Engineer: The target is a bacterial DUF721 domain-containing protein: MKRPYELGTVINKVLRDLHIEKKVYQSQALVVWNEAVGEKISKISKPERVVNGKLFVRVDSPGWRIELIHLKGSIIKRLNTRIGVDAITDIIFI

The starting design is a 64-residue minibinder: SRRRRRRRRRRNRRRFIRSFRRGDEDAYEEDLRDLFRSISGGAEDYEEEFERFLRTLRIVRENQ

The two are predicted to dock like this:
């Protein structure tokens, strides 16, 4: 049985060799969004893309958009904790 | 052995890098699975990590 650090080490080496390490970590925000925000918010939002550390999220409702703007800081922290690095610096609700 | 596992891991890494660079999606997905398997030693507890990472790679490729 091998440890999680061995997987991370090999994967990081692959990403460096391909020069996509930053893009991969930033893109993981799209993959972990539902876990980071929970079922309620995930039902009314859709993460679309990441550009230069900014996560663009479509939100169906003006009322929810206002509430999510107030939660932005905590959501960024939850995303980066799950990603394992400080990949996301801002969220843009669209 | 540890040496044999290290050689297989290195070979699988190189194979994945080649298939990923040429954009052959069916090939690099299979090569990535072989790489994960060589790191895990056959344990199946990495399936969720594999699927998450594969999904991430598809996003990165689409945005290049």
């Amino acid at each position: 049985m091998k440890r999680p650090y061995e997987l991370g080490t090999v994967i990081n080496k692959v990403l460096r060799d391909l020069h996509i390490e930053k893009k991969v970590y930033q893109s993981q925000a799209l993959v972990v969004w539902n876990e980071a925000v929970g079922e309620k918010i995930s039902k009314i939002s859709k993460p679309e893309r990441v550009v230069n550390g900014k996560l663009f999220v479509r939100v169906d409702s003006p009322g929810w958009r206002i509430e999510l703007i107030h939660l932005k800081g905590s959501i960024i922290k939850r995303l980066n904790t799950r990603i394992g690095v400080d990949a996301i610096t801002d969220i843009i609700f669209i | 052995s540890r040496r044999r596992r290290r050689r297989r891991r290195r070979r699988n890494r190189r194979r994945f890098i080649r298939s990923f660079r040429r954009g052959d999606e069916d090939a690099y997905e299979e090569d990535l699975r072989d790489l994960f398997r060589s790191i895990s030693g056959g344990a199946e507890d990495y399936e969720e990590e594999f699927e998450r990472f594969l999904r991430t790679l598809r996003i990165v490729r689409e945005n290049q």

How does it sit?

Analyst: Its three helices cover a largely nonpolar, helical surface. Helix 1 runs along the target from Val10 to Ile20, helix 2 meets target Leu7, Val10 and Ile11, and helix 3 reaches across to the target's stretch from Lys23 to Glu35. All structures and binding outcomes here are computed predictions, not measurements. Each candidate is compared with the parent, the best design so far.

Engineer: What happens with Arg13 to Phe and Arg55 to Tyr in the binder?

Analyst: Arg13 lies against target Val14 and the like-charged Lys13, while Arg55 touches target Val31. Predicted affinity decreases. Both rings keep those partners and Phe13 adds target Asp17, but other contacts disappear, including binder Phe20's with target Ile20. Those losses may matter, though neither mutation can be blamed individually.

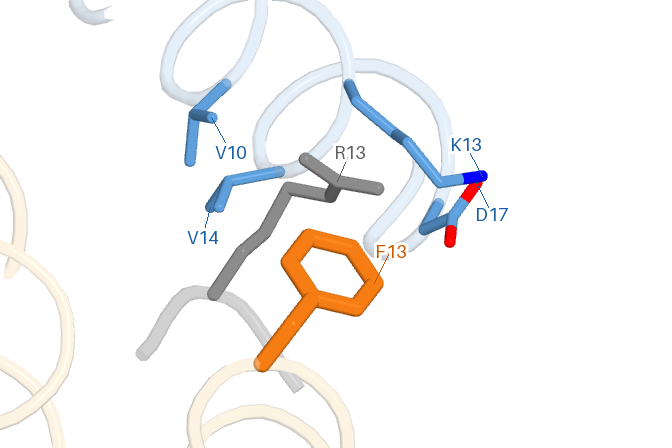
Arg13 to Phe near target Val10, Lys13, Val14 and Asp17, with the old side chain gray, the new one orange and target residues blue. Each close-up shows one of several predicted models, with close polar atoms joined by dashes; the description keeps to bonds found in a majority of the models.

Engineer: And Arg9 to Asn?

Analyst: Arg9, in helix 1, rests on target Val10. Predicted binding is essentially unchanged, so the parent stays. Asn9 only grazes target Glu6, which suggests the long arginine contributes little.

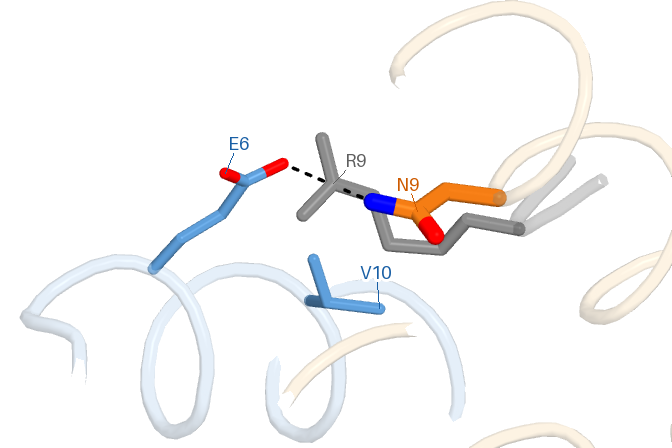
Arg9 to Asn beside target Glu6 and Val10.

Engineer: What about Thr56 to Ser?

Analyst: Thr56, in helix 3, nestles among target Val24, Ser27 and Gln28. Predicted affinity holds about level. Serine brushes those residues and target Val31 only lightly, so threonine's methyl group seems dispensable.

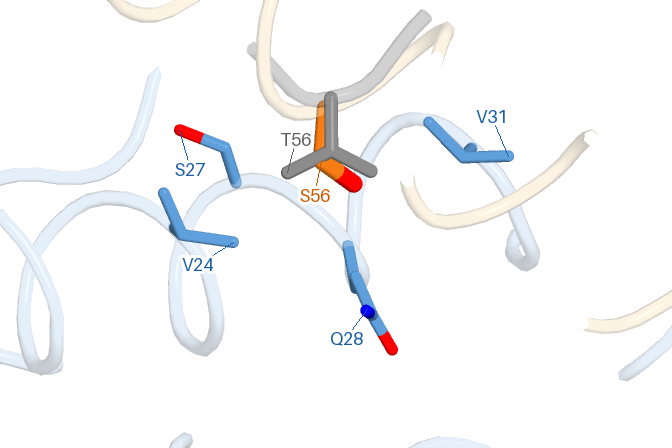
Thr56 to Ser among target Val24, Ser27, Gln28 and Val31.

Engineer: And Thr56 to Phe?

Analyst: This replaces the same threonine against target Val24, Ser27 and Gln28. The modelled interaction gets far weaker, and no reliable placement emerges for the candidate. Since serine is tolerated, the helices probably sit too close here to admit a ring.

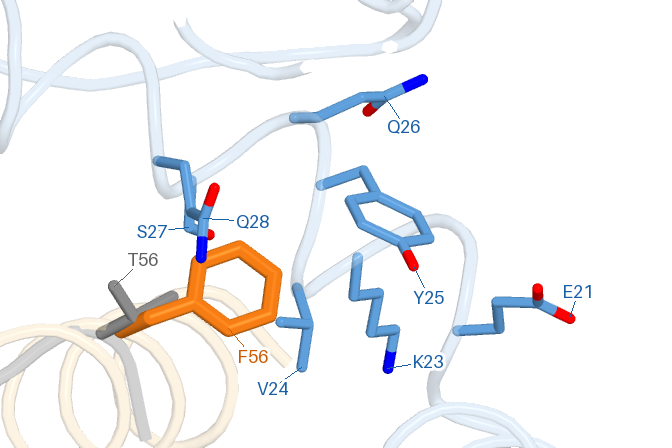
Thr56 to Phe, laid onto the parent's pose, near target Lys23, Val24, Ser27 and Gln28.

Engineer: How about Ile39 to His with Ser40 to Tyr?

Analyst: In helix 2, Ile39 touches target Glu6, Leu7 and Val10, while Ser40 has no lasting partner. Predicted binding stays about the same. His39 retains only target Val10, and Tyr40 meets target Ile11 and hydrogen-bonds to the backbone of target Gly8. Gains and losses may cancel.

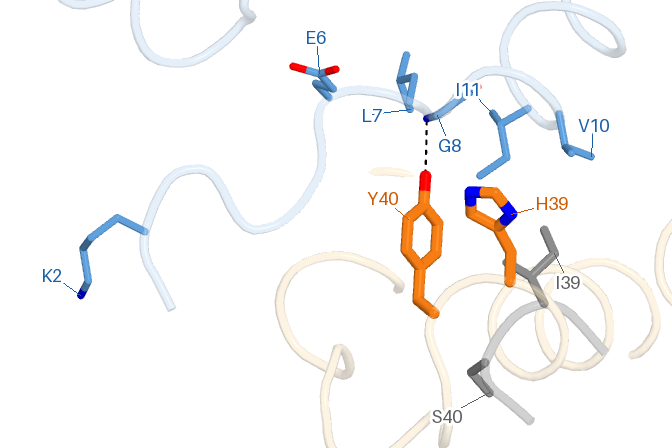
Ile39 to His and Ser40 to Tyr near target Glu6, Leu7, Gly8, Val10 and Ile11.

Engineer: What does Arg9 to Asn do together with Ile39 to Ala?

Analyst: Both original residues touch target Val10, and Ile39 also meets target Glu6 and Leu7. Predicted affinity increases, and this becomes the parent. Both replacements contact target Val10, while Ala39 also touches target Leu7 and forms a backbone-to-backbone hydrogen bond with it. A small side chain may let the main chains approach. Asn9 alone is neutral, which points toward Ala39, although the two could act together.

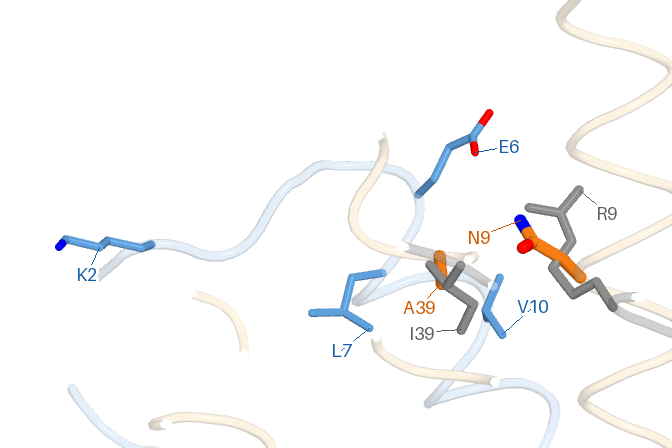
Ile39 to Ala and Arg9 to Asn near target Glu6, Leu7 and Val10.

Engineer: On that parent, what about Ile17 to Tyr and Glu49 to Trp?

Analyst: Ile17 lies against target Asp17 and Leu18, and Glu49, in helix 3, forms a salt bridge with target Arg3. Predicted binding is reduced. Tyr17 hydrogen-bonds to target Asp17, and Trp49 spreads over the target's first three residues and Leu7. However, the salt bridge goes, as does binder Arg21's hydrogen bond to the target backbone. The added bulk may not repay those losses, but the two effects can't be separated.

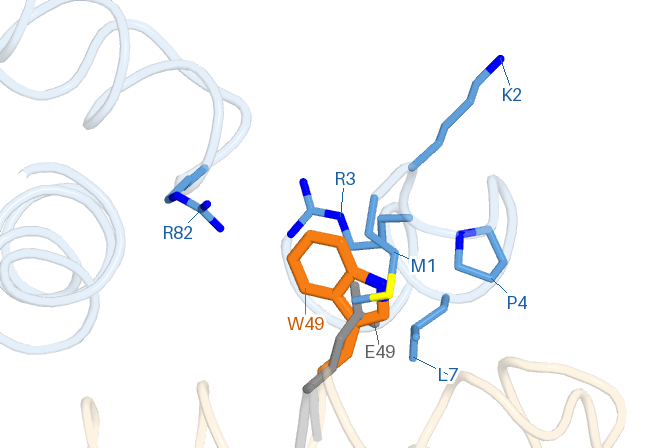
Glu49 to Trp near target Met1, Lys2, Arg3 and Leu7.

Engineer: And Phe20 to Tyr?

Analyst: Phe20, in helix 1, covers target Leu18 and Ile20. The modelled interaction gets stronger, so Tyr20 is carried forward. Its partners are the same, so the contacts don't explain the gain. Possibly a hydroxyl suits the edge of this nonpolar patch.

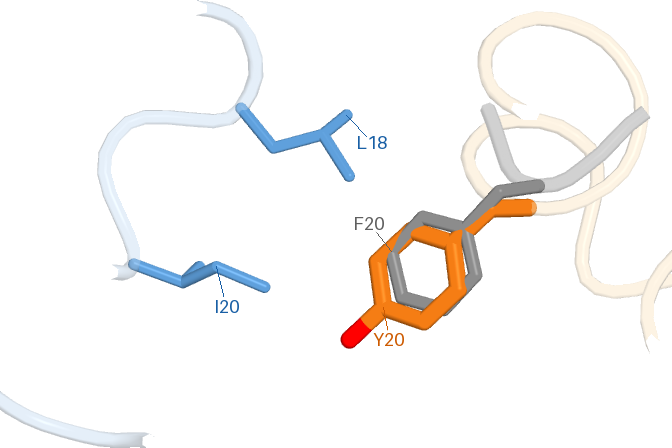
Phe20 to Tyr against target Leu18 and Ile20.

Engineer: What comes of Arg13 to Gln?

Analyst: In this parent, Arg13 touches target Lys13 and Val14 and forms a salt bridge with target Asp17. Predicted affinity barely moves, and arginine stays. Gln13 lies on target Val10 and Val14. Removing the charge removes both a repulsion and an attraction, which may offset each other.

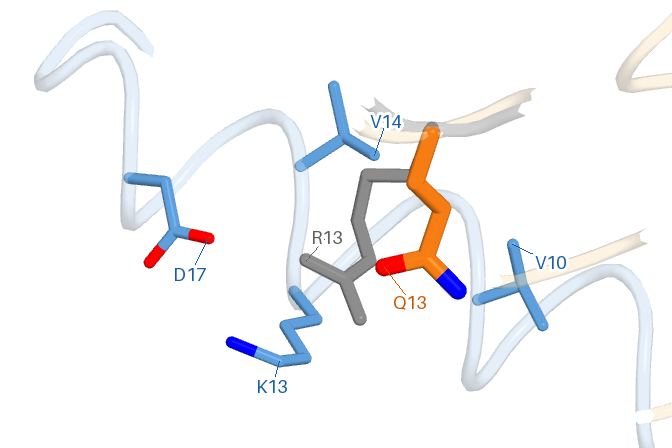
Arg13 to Gln near target Val10, Lys13, Val14 and Asp17.

Engineer: How about Phe53 to Ile?

Analyst: Phe53 reaches from helix 3 to target Ile11 and Leu15. Predicted binding is improved, making this the new parent. Ile53 itself merely skims target Gln28, but binder Arg13, Phe16 and Leu35 gain contacts with target Val10, Leu18 and Ile11, respectively. The smaller residue may let the other helices settle, apparently outweighing the loss of binder Arg13's salt bridge and Ala39's hydrogen bond.

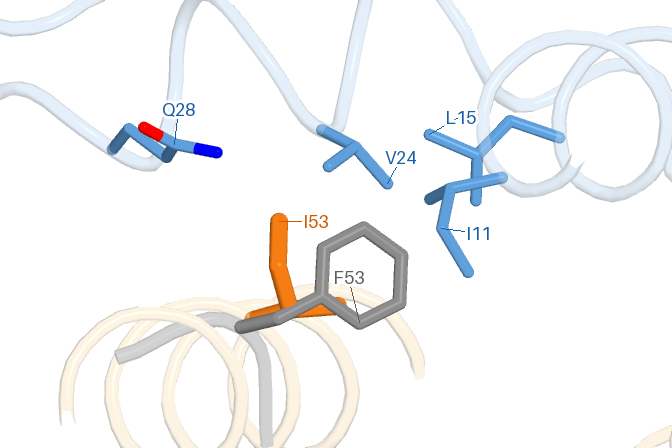
Phe53 to Ile among target Ile11, Leu15, Val24 and Gln28.

Engineer: What about Tyr20 to Ile?

Analyst: Tyr20 spans target Leu18 and Ile20. Predicted affinity is lower. The isoleucine reaches only target Leu18, while binder Phe16 loses that residue and binder Val60 loses target Ile20. A shorter, branched side chain seems unable to cover the patch.

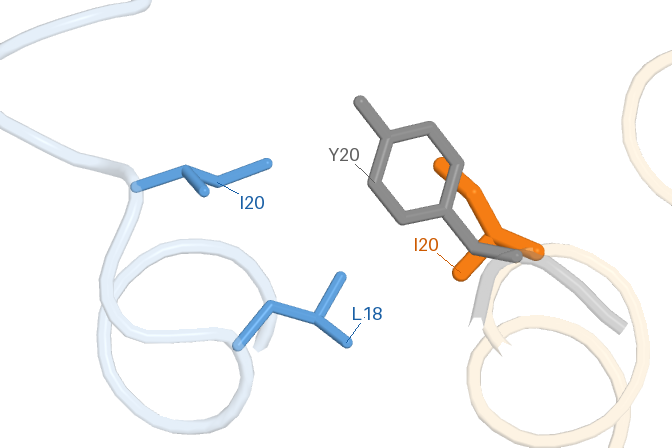
Tyr20 to Ile beside target Leu18 and Ile20.

Engineer: And Tyr20 to Leu?

Analyst: The starting point is again the ring on target Leu18 and Ile20. Predicted affinity decreases sharply. Leucine hardly reaches target Leu18, the same neighboring contacts vanish, and binder Arg21 loses its hydrogen bond too. With both aliphatic replacements falling short, this position appears to need an aromatic ring's reach and flat face.

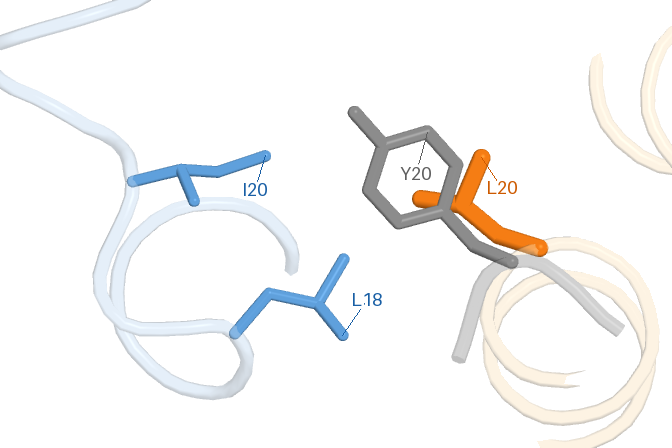
Tyr20 to Leu beside target Leu18 and Ile20.

Engineer: What does Gly41 to Asp do?

Analyst: Gly41 sits in the loop after helix 2, with no consistent target contact. Predicted binding is effectively unchanged. Aspartate finds no partner either, which probably explains why the added charge matters so little.

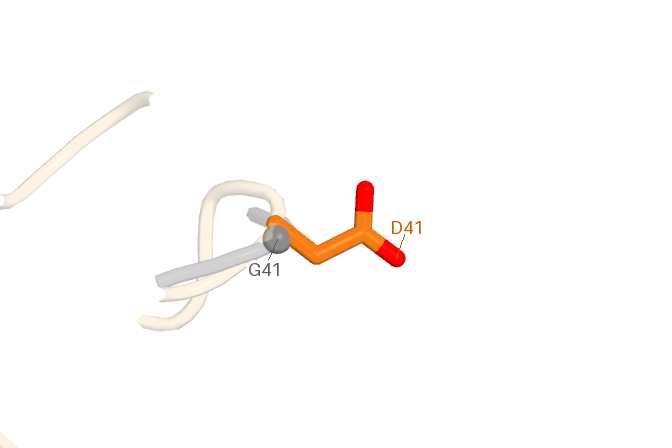
Gly41 to Asp, with no target residue close enough to be drawn.

Engineer: And Arg52 to Leu?

Analyst: Arg52, in helix 3, now touches only target Val32. The modelled interaction is about as strong as before, so the parent stands. Leucine contacts target Gln28, Val31 and Val32, but binder Ile59 and Val60 lose target Leu30 and Ile20, respectively. Local gains may be paid for farther along the helix.

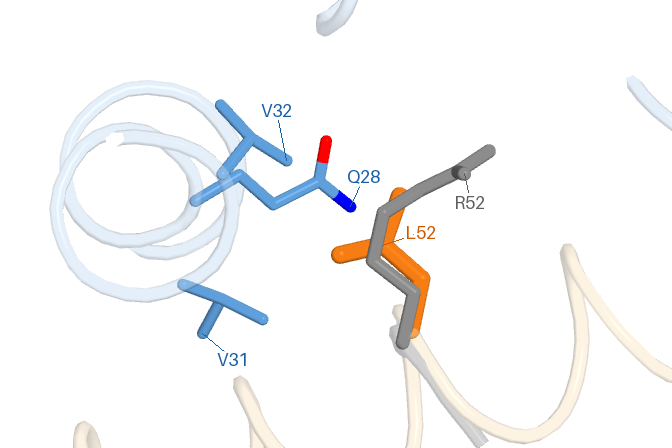
Arg52 to Leu near target Gln28, Val31 and Val32.

Engineer: How does Phe36 to Asp fare?

Analyst: Phe36, in helix 2, presses against target Leu7 and Ile11. Predicted binding is greatly reduced. Asp36 hydrogen-bonds to target Tyr5 and still touches target Leu7, but both it and binder Leu35 lose target Ile11. One hydrogen bond probably can't compensate for replacing a ring with a charge on a nonpolar surface.

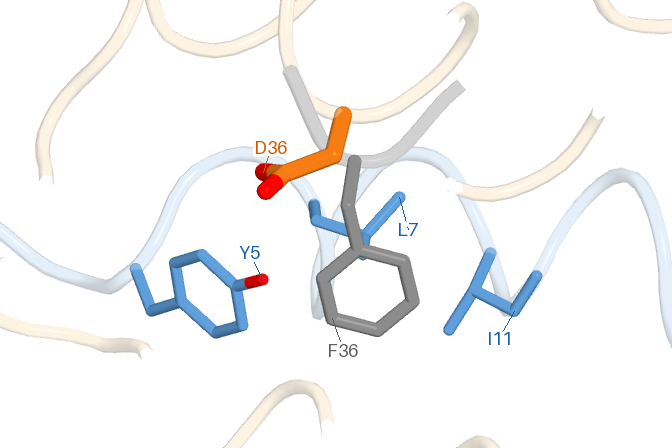
Phe36 to Asp near target Tyr5, Leu7 and Ile11.

Engineer: What about Phe16 to Leu with Phe36 to Leu?

Analyst: Phe16, in helix 1, bridges target Val14 and Leu18, as Phe36 bridges target Leu7 and Ile11. Predicted affinity is much lower. Leu16 keeps only target Val14, and Leu36 only target Ile11. Leucine may be too short to bridge either pair, though this candidate alone can't apportion the loss.

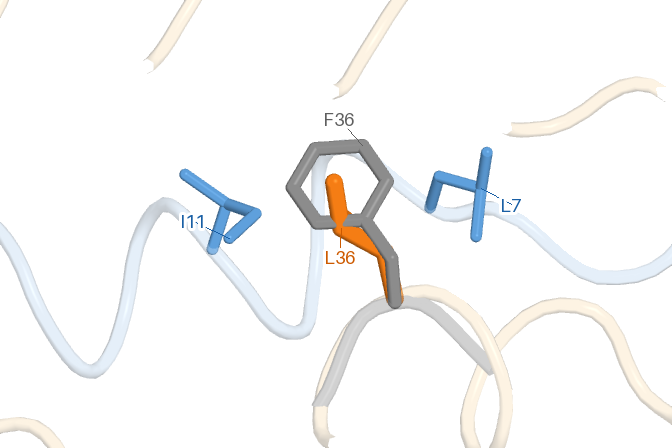
Phe36 to Leu, from the paired mutations, near target Leu7 and Ile11.

Engineer: And Leu35 to Ile with Phe36 to Trp?

Analyst: Leu35 rests on target Val10 and Ile11, next to Phe36 on target Leu7 and Ile11. The modelled interaction gets much weaker. Ile35 makes only glancing contacts, and Trp36 keeps target Leu7 alone. Both remain hydrophobic, so shape is the likely problem, whether from the shifted branch, the larger ring or both.

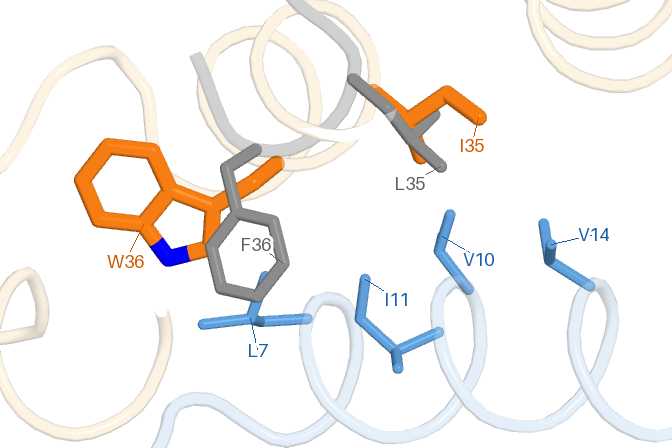
Leu35 to Ile and Phe36 to Trp near target Leu7, Val10, Ile11 and Val14.

Engineer: What does Phe36 to Leu do by itself?

Analyst: Here only the ring on target Leu7 and Ile11 is replaced. Predicted affinity decreases. Leucine keeps both partners, but binder Phe16 loses target Leu18 and binder Leu35 loses target Ile11, so phenylalanine may support the surrounding fit. The drop is smaller than with Phe16 also mutated, suggesting that ring contributes too.

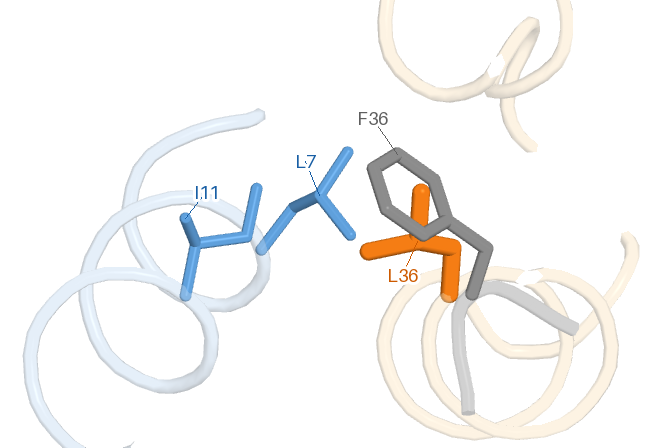
Phe36 to Leu alone, against target Leu7 and Ile11.

Engineer: Which design comes out best overall?

Analyst: The one carrying Arg9 to Asn, Phe20 to Tyr, Ile39 to Ala and Phe53 to Ile. Its predicted affinity is far higher than the starting design's, and its interface is modelled with confidence.

Its sequence is: SRRRRRRRNRRNRRRFIRSYRRGDEDAYEEDLRDLFRSASGGAEDYEEEFERILRTLRIVRENQ

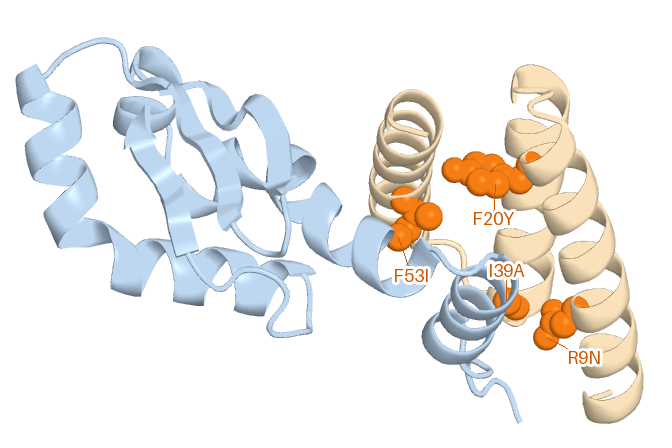
The whole final complex, with the target pale blue, the binder pale orange and side chains that differ from the start as orange spheres.

Engineer: So what does this target want from a binder?

Analyst: The predictions favor aromatic rings along the target's nonpolar stripe: binder Phe36 on target Leu7 and Ile11, binder Tyr20 on target Leu18 and Ile20, and probably binder Phe16 on target Val14 and Leu18. Binder Leu35 adds nonpolar contact and Arg21 hydrogen-bonds to the backbone of target Asp17, though neither is varied alone.

Elsewhere on the binder they favor modest size: threonine or serine at 56, isoleucine over phenylalanine at 53, and alanine at 39, alongside Asn9. Positions 9, 13, 41 and 52 each tolerate a change of charge without clear benefit. They disfavor a bulky ring at 56, aliphatic replacements at 20, and leucine or especially aspartate at 36. Extra contacts from one side chain don't reliably improve predicted binding, so a mutation is best judged by how the whole interface fits around it.